Engineer: How does a nanobody hold a site where exposed hydrocarbon lies among arginines, aspartates and open loop backbone? Burying the greasy parts is favorable, but any polar group that loses its water needs a new partner. That is the problem posed by this DUF87 domain-containing protein from Thermoprotei.

The target sequence is: MLKSFKILIIGDVRRGKTTLTSKLVDVLAQLCGEDRITVLDFAPDYGGVGSRVSIRSKVRILRPEGLKAPRLMARNCSELWDYVRVNRSLTEEALRKYMSDPTPVLVINDLSIHLHTGDLSLLLKVMELPVLFIANSYYGDTLRDDCGLSDIERKTVEELMSRVDYIWRL

The starting nanobody is: QVQLVESGGGLVRPGGSLRLSCAASGSIDSFPLMGWYRQAPGKQRELVARIFRSGLTNYADSVKGRFTISRDNAKNAVYLQMNSLKPEDTAVYYCNALDLDDDDGDYWGQGTQVTVSS

Computed backbone of the complex, before any changes:
Amino acid sequence: MLKSFKILIIGDVRRGKTTLTSKLVDVLAQLCGEDRITVLDFAPDYGGVGSRVSIRSKVRILRPEGLKAPRLMARNCSELWDYVRVNRSLTEEALRKYMSDPTPVLVINDLSIHLHTGDLSLLLKVMELPVLFIANSYYGDTLRDDCGLSDIERKTVEELMSRVDYIWRL
Amino acid sequence: QVQLVESGGGLVRPGGSLRLSCAASGSIDSFPLMGWYRQAPGKQRELVARIFRSGLTNYADSVKGRFTISRDNAKNAVYLQMNSLKPEDTAVYYCNALDLDDDDGDYWGQGTQVTVSS
Repeated sequence: MLKSFKILIIGDVRRGKTTLTSKLVDVLAQLCGEDRITVLDFAPDYGGVGSRVSIRSKVRILRPEGLKAPRLMARNCSELWDYVRVNRSLTEEALRKYMSDPTPVLVINDLSIHLHTGDLSLLLKVMELPVLFIANSYYGDTLRDDCGLSDIERKTVEELMSRVDYIWRL
Repeated sequence: QVQLVESGGGLVRPGGSLRLSCAASGSIDSFPLMGWYRQAPGKQRELVARIFRSGLTNYADSVKGRFTISRDNAKNAVYLQMNSLKPEDTAVYYCNALDLDDDDGDYWGQGTQVTVSS
């Protein structure tokens, strides 16, 4: 019971990852208590695409402001990588805030926003703190770019797949 | 609901150029991602080029440097400029629009034939 059980939900756009994640949080809140769950919501502030979690339960939600959708908002590769760097700073702040006051259940919506740098080191530390870790991540072909982001994202998600206990492909 | 109508296909000699147009029946602002796909006889449909609402683009390796996708949101149109055409580019070319907010928001045109031969 001291070892973290880790679930990664993956799929392309519009496969229901956020809806499933939201429902799982509400079920877990009923089963183990709202005060035992933290949600990190990394959905970007991009109109019509930021599928933020819709949770009825009163769990702790950390939702950074100013997250970008790099491929959907950038006009060129330089701007795309600027957005990736801004996002990384914001997601790291949320992850460190969780580390300072951890809960037995950690849920992350839109984890790929953190993964765009290819660096898993902070996430791997954070994943060991809860007894149950659940995250969803984009994994698909729809949001391809020629800036190298999709290649890093795919490789990094695939590496993360080897570090979890269950992969839920949608 | 939107309808997509392709035009500009035809017969061209190797090394020639064509410009495909995709006219949308309504605003394309709701489509953060539009693109061109192609299907040759006996082959699977394959990506040619994508363009995001922002103007960021993505190309298949086989067309990089020869094809240019562009988007005019004011005219509700997407274009594919095809230069240095090869016989291997012969296919039906389809316009695609994807509304990331709508589960049913994957729209396709009827296609336009491009034939590259001597």

Analyst: All structures and outcomes here come from computation, not experiment. Numbering runs sequentially along each chain, with no antibody scheme. In the starting model, the binder's CDR2 lies against the target's 71–76 and 141–146 stretches, while CDR3 reaches target Val13, Arg14 and Val49. Each trial is compared with the reference, the best design so far.

Engineer: Is it true that Tyr59Trp/Asp104Glu would leave binding unaffected?

Analyst: No, predicted binding drops sharply. In the reference, CDR2's Tyr59 hydrogen-bonds through its backbone to target Asp146, and CDR3's Asp104 only grazes target Arg14. The variant has no reliable modelled pose. Tryptophan keeps the same backbone and glutamate the same charge, so the old contacts do not explain the loss.

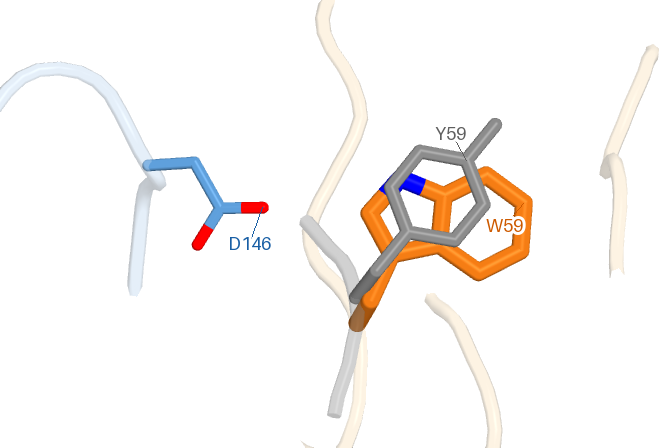
Binder Tyr59Trp beside target Asp146, with the old side chain gray, the new one orange and target residues blue, as in all close-ups. Each close-up shows one of several predicted models, with close polar atoms joined by dashes; the discussion ignores those that don't recur across predictions.

Engineer: Arg50Gly/Asp101Thr: keep or toss?

Analyst: Toss; binding is predicted to worsen greatly. CDR2's Arg50 donates hydrogen bonds to the backbone of target Asp141 and Thr142, despite the like charge of target Arg144 nearby. CDR3's Asp101 bonds to the backbone of target Val49. The variant cannot be placed with confidence. Glycine has no side chain to replace arginine's bonds, a plausible cause, but threonine may contribute.

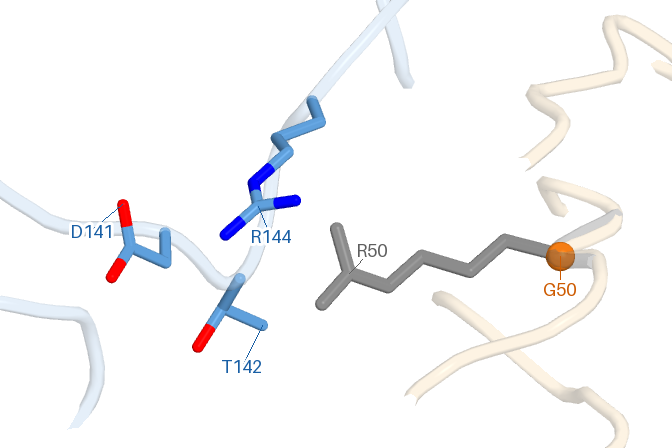
Binder Arg50Gly, laid onto the earlier pose, with target Asp141, Thr142 and Arg144.

Engineer: Gain, loss or no change from Gly105Glu?

Analyst: No real change is predicted. This CDR3 position only skims target Arg14 with either residue. Its neighbors trade roles: binder Asp102 loses a backbone hydrogen bond to Arg14, Asp104 gains one, and Asp106 forms a salt bridge with it. The acidic loop seems to have several equivalent ways to meet that arginine.

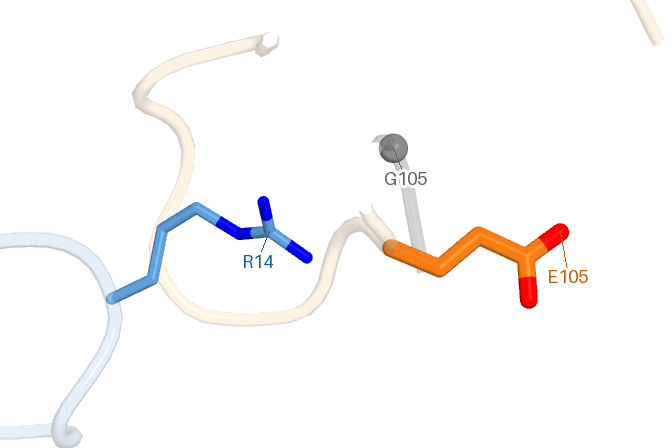
Binder Gly105Glu near target Arg14.

Engineer: Is Ser54Gly an improvement or a regression?

Analyst: A predicted improvement, and it becomes the reference. CDR2's Ser54 rests against target Met73 and Arg75 and hydrogen-bonds to the backbone of Ala74. Gly54 instead makes a backbone-to-backbone bond with target Leu72. Binder Leu56 gains packing on target Ala74 and Cys147, although binder Asp99 loses its bond to Arg14. Removing the side chain probably lets the turn settle closer.

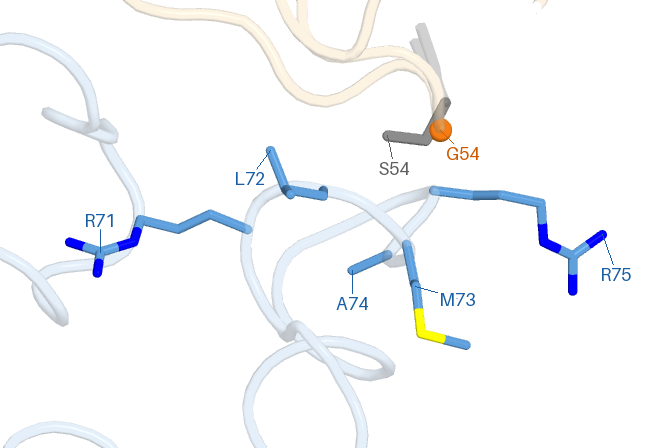
Binder Ser54Gly against target Arg71 through Arg75.

Engineer: Does Gly55Trp retain, exceed or fall short of the reference's binding?

Analyst: It falls far short in the prediction. Both residues have only marginal contact with target Ala74, and binder Leu56 adds packing on target Arg75, so the contacts offer little explanation. Glycine can adopt backbone angles that strain other residues, and this CDR2 turn may need that freedom.

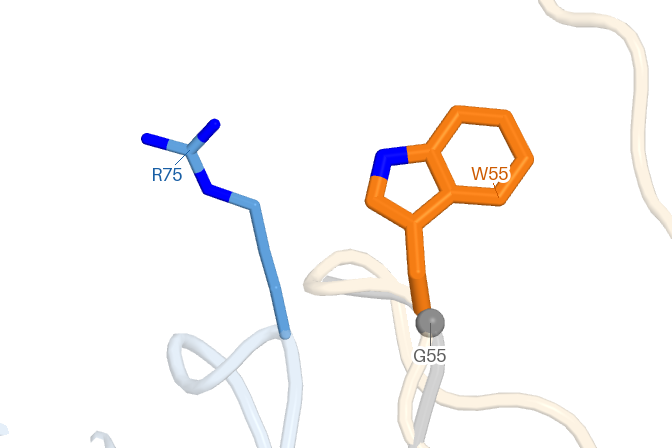
Binder Gly55Trp near target Arg75.

Engineer: With Gly54Ser/Asp103Glu, would the binder lose grip?

Analyst: Yes, its modelled grip loosens. Serine returns to target Met73 and the Ala74 backbone, giving up glycine's bond with Leu72, and binder Leu56 loses its packing on Ala74. In CDR3, Asp103's backbone bond to target Arg14 fades to a glancing contact with glutamate. The result agrees with the earlier preference for glycine at 54, though Glu103 may add to the cost.

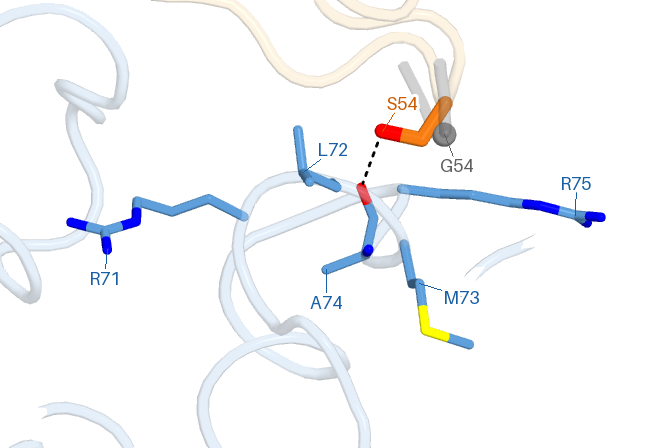
Binder Gly54Ser against target Arg71 through Arg75.

Engineer: Would Asp103Pro leave binding unaffected?

Analyst: Yes, essentially unaffected in the prediction. Proline keeps the backbone hydrogen bond to target Arg14, which suggests that the carbonyl does this job and the acid is dispensable. Binder Arg53 gains a bond to the backbone of target Gly47, and binder Leu100 packs against target Leu72, without net benefit. The reference keeps Asp103.

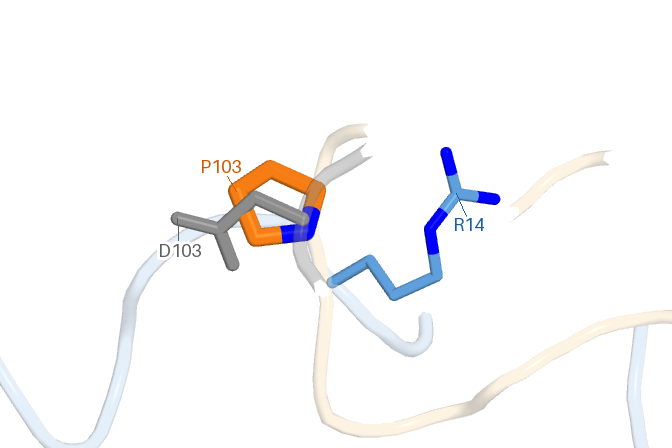
Binder Asp103Pro beside target Arg14.

Engineer: Keep or toss Gly54Asp/Asn58Asp?

Analyst: Toss; predicted binding worsens. In the reference, Gly54 bonds to target Leu72, while CDR2's Asn58 lies along target Arg144, Asp145 and Asp146 and hydrogen-bonds to the last. The variant adopts a different pose, with Asp54 near the binder-side loop region's usual partners no longer and close to a like charge, target Asp101. Asp58 forms salt bridges with target Lys3 and Arg36. The added acids may suit the original site poorly, and salt bridges elsewhere do not compensate.

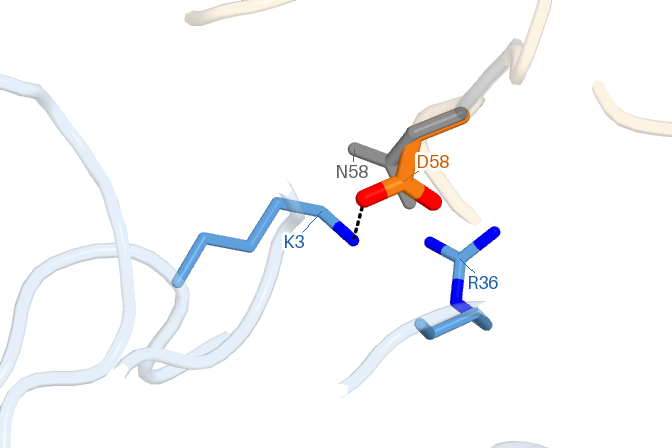
Binder Asn58Asp with target Lys3 and Arg36, the old binder laid onto the new pose.

Engineer: Is Leu56Ser/Gly105Val a gain, a loss or no change?

Analyst: A large predicted loss, with no dependable pose. Leu56 nestles among target Arg71, Ala74, Asn76, Leu80 and Cys147, whereas Gly105 hardly reaches Arg14. Small, polar serine would probably leave that partly hydrophobic patch uncovered. Valine could also constrain CDR3, so the blame cannot be divided.

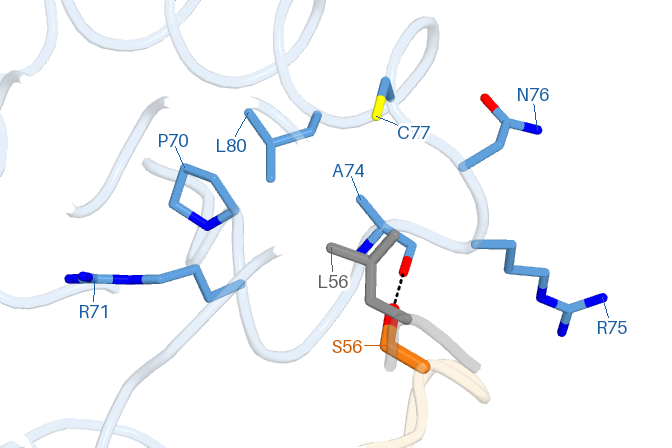
Binder Leu56Ser with target Pro70, Arg71, Ala74 through Cys77, and Leu80.

Engineer: Is Asp106Gln an improvement or a regression over the reference?

Analyst: Neither; it is predicted to perform on par. Acid and amide both sit at the fringe of target Arg14, so this CDR3 charge apparently contributes little. Binder Pro32 picks up packing on target Gly48, but the reference stands.

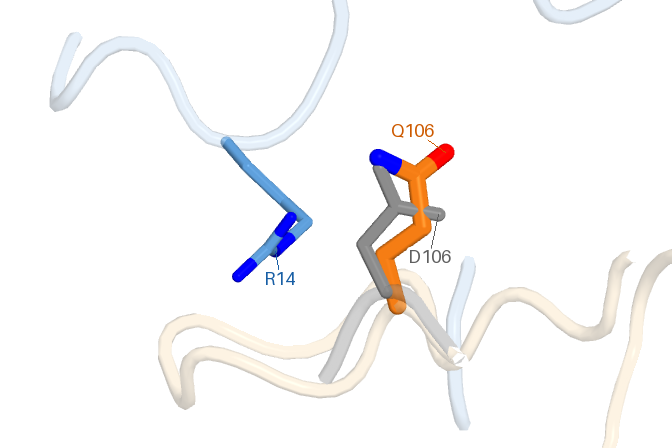
Binder Asp106Gln near target Arg14.

Engineer: Does Leu33Ile/Arg53Ser retain the reference's binding, exceed it or fall short?

Analyst: It is predicted to exceed it, and both substitutions carry forward. In CDR1, Leu33 packs against target Thr142, while Ile33 meets target Leu72. In CDR2, Arg53 only brushes target Tyr46, Gly47 and Leu72, but Ser53 hydrogen-bonds to Tyr46 and the Leu72 backbone. Binder Leu56 also gains contact with target Arg75, and binder Asn58 loses contact with Asp145. A short hydroxyl seems to fit better than a long, flexible cation, but neither substitution is tested alone.

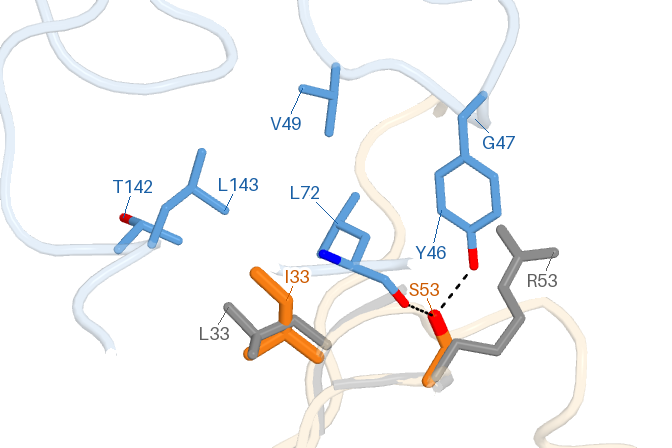
Binder Arg53Ser and Leu33Ile with target Tyr46, Gly47, Val49, Leu72, Thr142 and Leu143.

Engineer: Would Leu56Ile loosen the grip on the target?

Analyst: No, the predicted grip tightens, making this the reference. Isoleucine keeps target Ala74, Asn76 and Cys147, gives up Arg71 and Arg75, and reaches Leu80. Next door, binder Thr57 gains a backbone-to-backbone bond with target Asp146, and Asn58 regains its packing on Asp145. The two side chains are isomers, so shape is the likely reason: branching nearer the backbone may fit the patch and favor an extended strand.

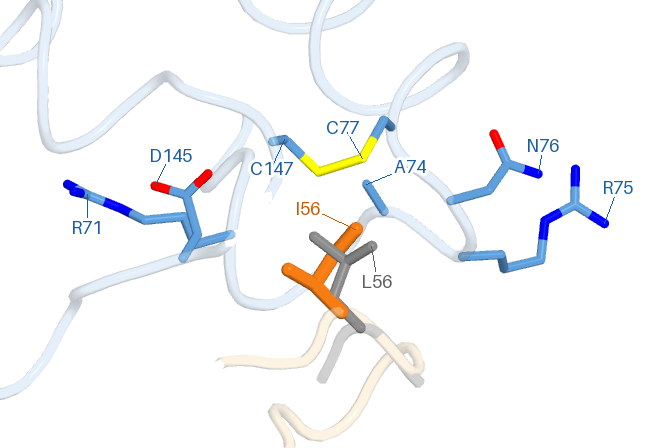
Binder Leu56Ile with target Arg71, Ala74 through Cys77, Asp145 and Cys147.

Engineer: Is it true that Asn58Asp on its own would leave binding unaffected?

Analyst: No, predicted binding falls steeply. Aspartate still lies against target Arg144 and Asp145, and even forms a salt bridge with Arg144. But asparagine's hydrogen bond to target Asp146 is replaced by two negative charges side by side. With size nearly unchanged, the lost donor and the repulsion probably outweigh the salt bridge.

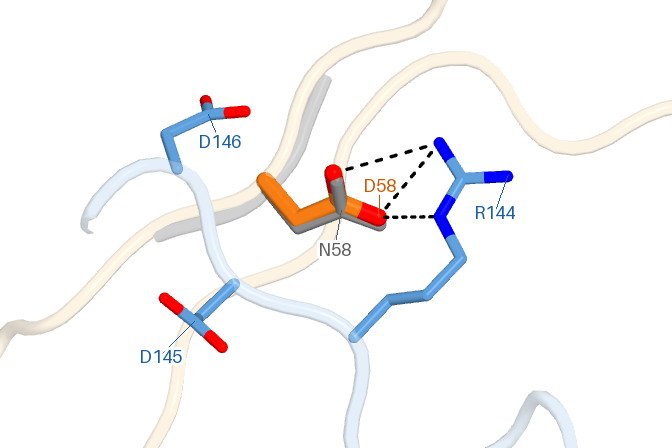
Binder Asn58Asp with target Arg144, Asp145 and Asp146.

Engineer: Asp101Asn/Asp102Tyr: keep or toss?

Analyst: Either, since predicted binding holds level; the reference keeps its aspartates. Binder Asp101 rests on target Val49, while asparagine just grazes Gly48. Tyr102 preserves Asp102's backbone bond to target Arg14. Once again, CDR3 appears to hold that arginine through its main chain, with little need for these charges.

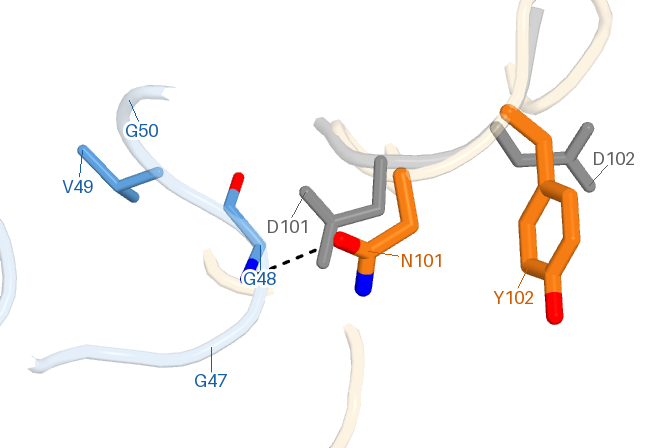
Binder Asp101Asn and Asp102Tyr with target Gly47 through Gly50.

Engineer: Gain, loss or no change from Asn58Lys?

Analyst: No appreciable change is predicted, so Asn58 stays. Lysine keeps the packing on target Arg144 and Asp145 and turns the hydrogen bond with Asp146 into a salt bridge, at the price of a like charge near Arg144. Binder Leu100 also gains contact with target Gly48. Asparagine and lysine can both donate to Asp146, while aspartate cannot, which may explain all three results.

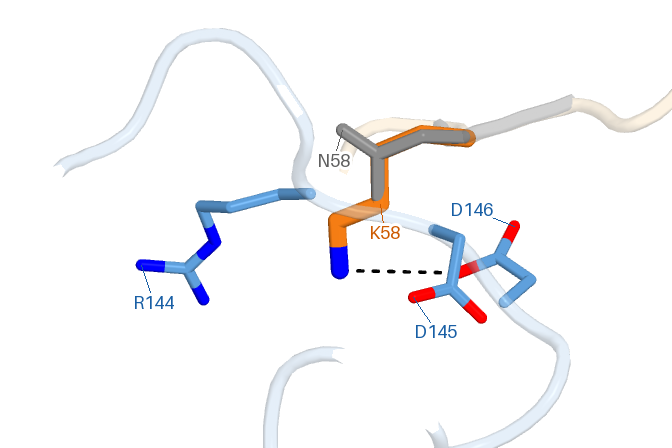
Binder Asn58Lys with target Arg144, Asp145 and Asp146.

Engineer: Improvement or regression for Ile56Phe/Gly105Leu?

Analyst: A large predicted regression. Phenylalanine keeps isoleucine's partners and adds target Arg71 and Arg75, while position 105 remains peripheral to Arg14. Binder Ile33 picks up contact with target Leu72, and Asp102 with target Gly16 and the Thr18 backbone. However, binder Arg50 loses its bond to the Asp141 backbone, and Phe52 loses its packing on Arg71 and Arg144. The ring may wedge CDR2 out of place, though Leu105 could share responsibility.

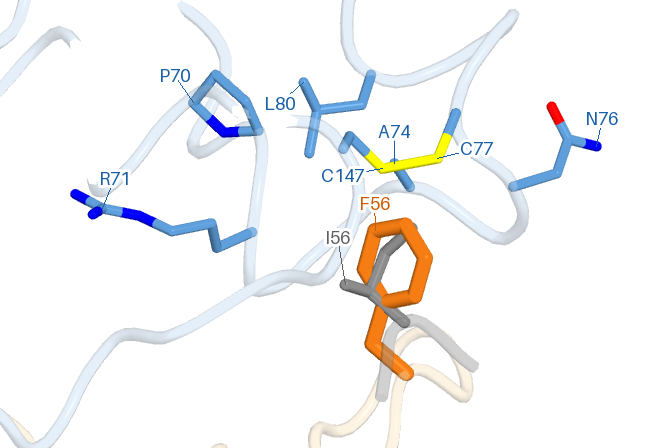
Binder Ile56Phe with target Pro70, Arg71, Ala74, Asn76, Cys77, Leu80 and Cys147.

Engineer: Which design comes out best overall?

Analyst: The one carrying Leu33Ile/Arg53Ser/Ser54Gly/Leu56Ile. It is predicted to bind far better than the start, with a confidently modelled interface.

Its sequence is: QVQLVESGGGLVRPGGSLRLSCAASGSIDSFPIMGWYRQAPGKQRELVARIFSGGITNYADSVKGRFTISRDNAKNAVYLQMNSLKPEDTAVYYCNALDLDDDDGDYWGQGTQVTVSS

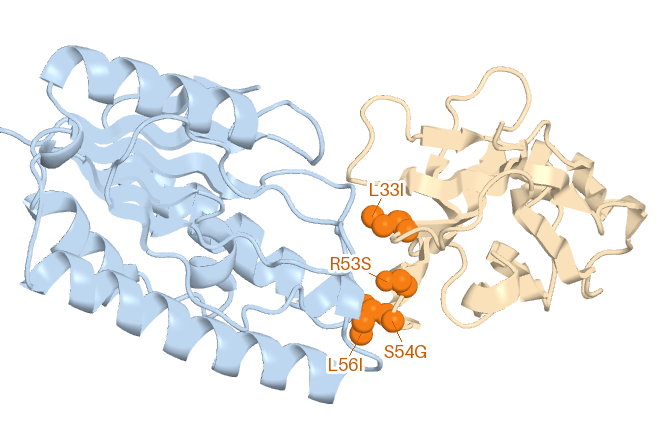
The whole final complex, with the target pale blue, the binder pale orange and side chains that differ from the start as orange spheres.

Engineer: What does this target want from a binder?

Analyst: The predictions favor a closely fitted CDR2. Binder Arg50 donates to the backbone of target Asp141 and Thr142, and aromatic Phe52 covers target Arg71, Leu72, Leu143 and Arg144. A small hydroxyl at 53, introduced together with Ile33, reaches target Tyr46 and Leu72. Glycine is favored at 54 and 55, and a branched aliphatic residue at 56, preferably isoleucine, suits the patch around target Leu80 and Cys147. Target Asp146 engages the backbones of binder Thr57 and Tyr59, a donor at 58, and framework Lys64.

In CDR3, Leu98 packs against target Arg14 and Leu100 against Val13 and Leu72. Backbone groups hold Arg14, and several of the loop's acids appear replaceable.

The predictions argue most clearly against an acid at 58, tryptophan at 55 and serine at 54. Less certainly, because those substitutions come in pairs, they disfavor removing Arg50, enlarging Tyr59, putting serine or phenylalanine at 56, and placing hydrophobic residues at 105. Extra contacts or a new salt bridge are no assurance of better predicted binding when they disturb the fit of CDR2.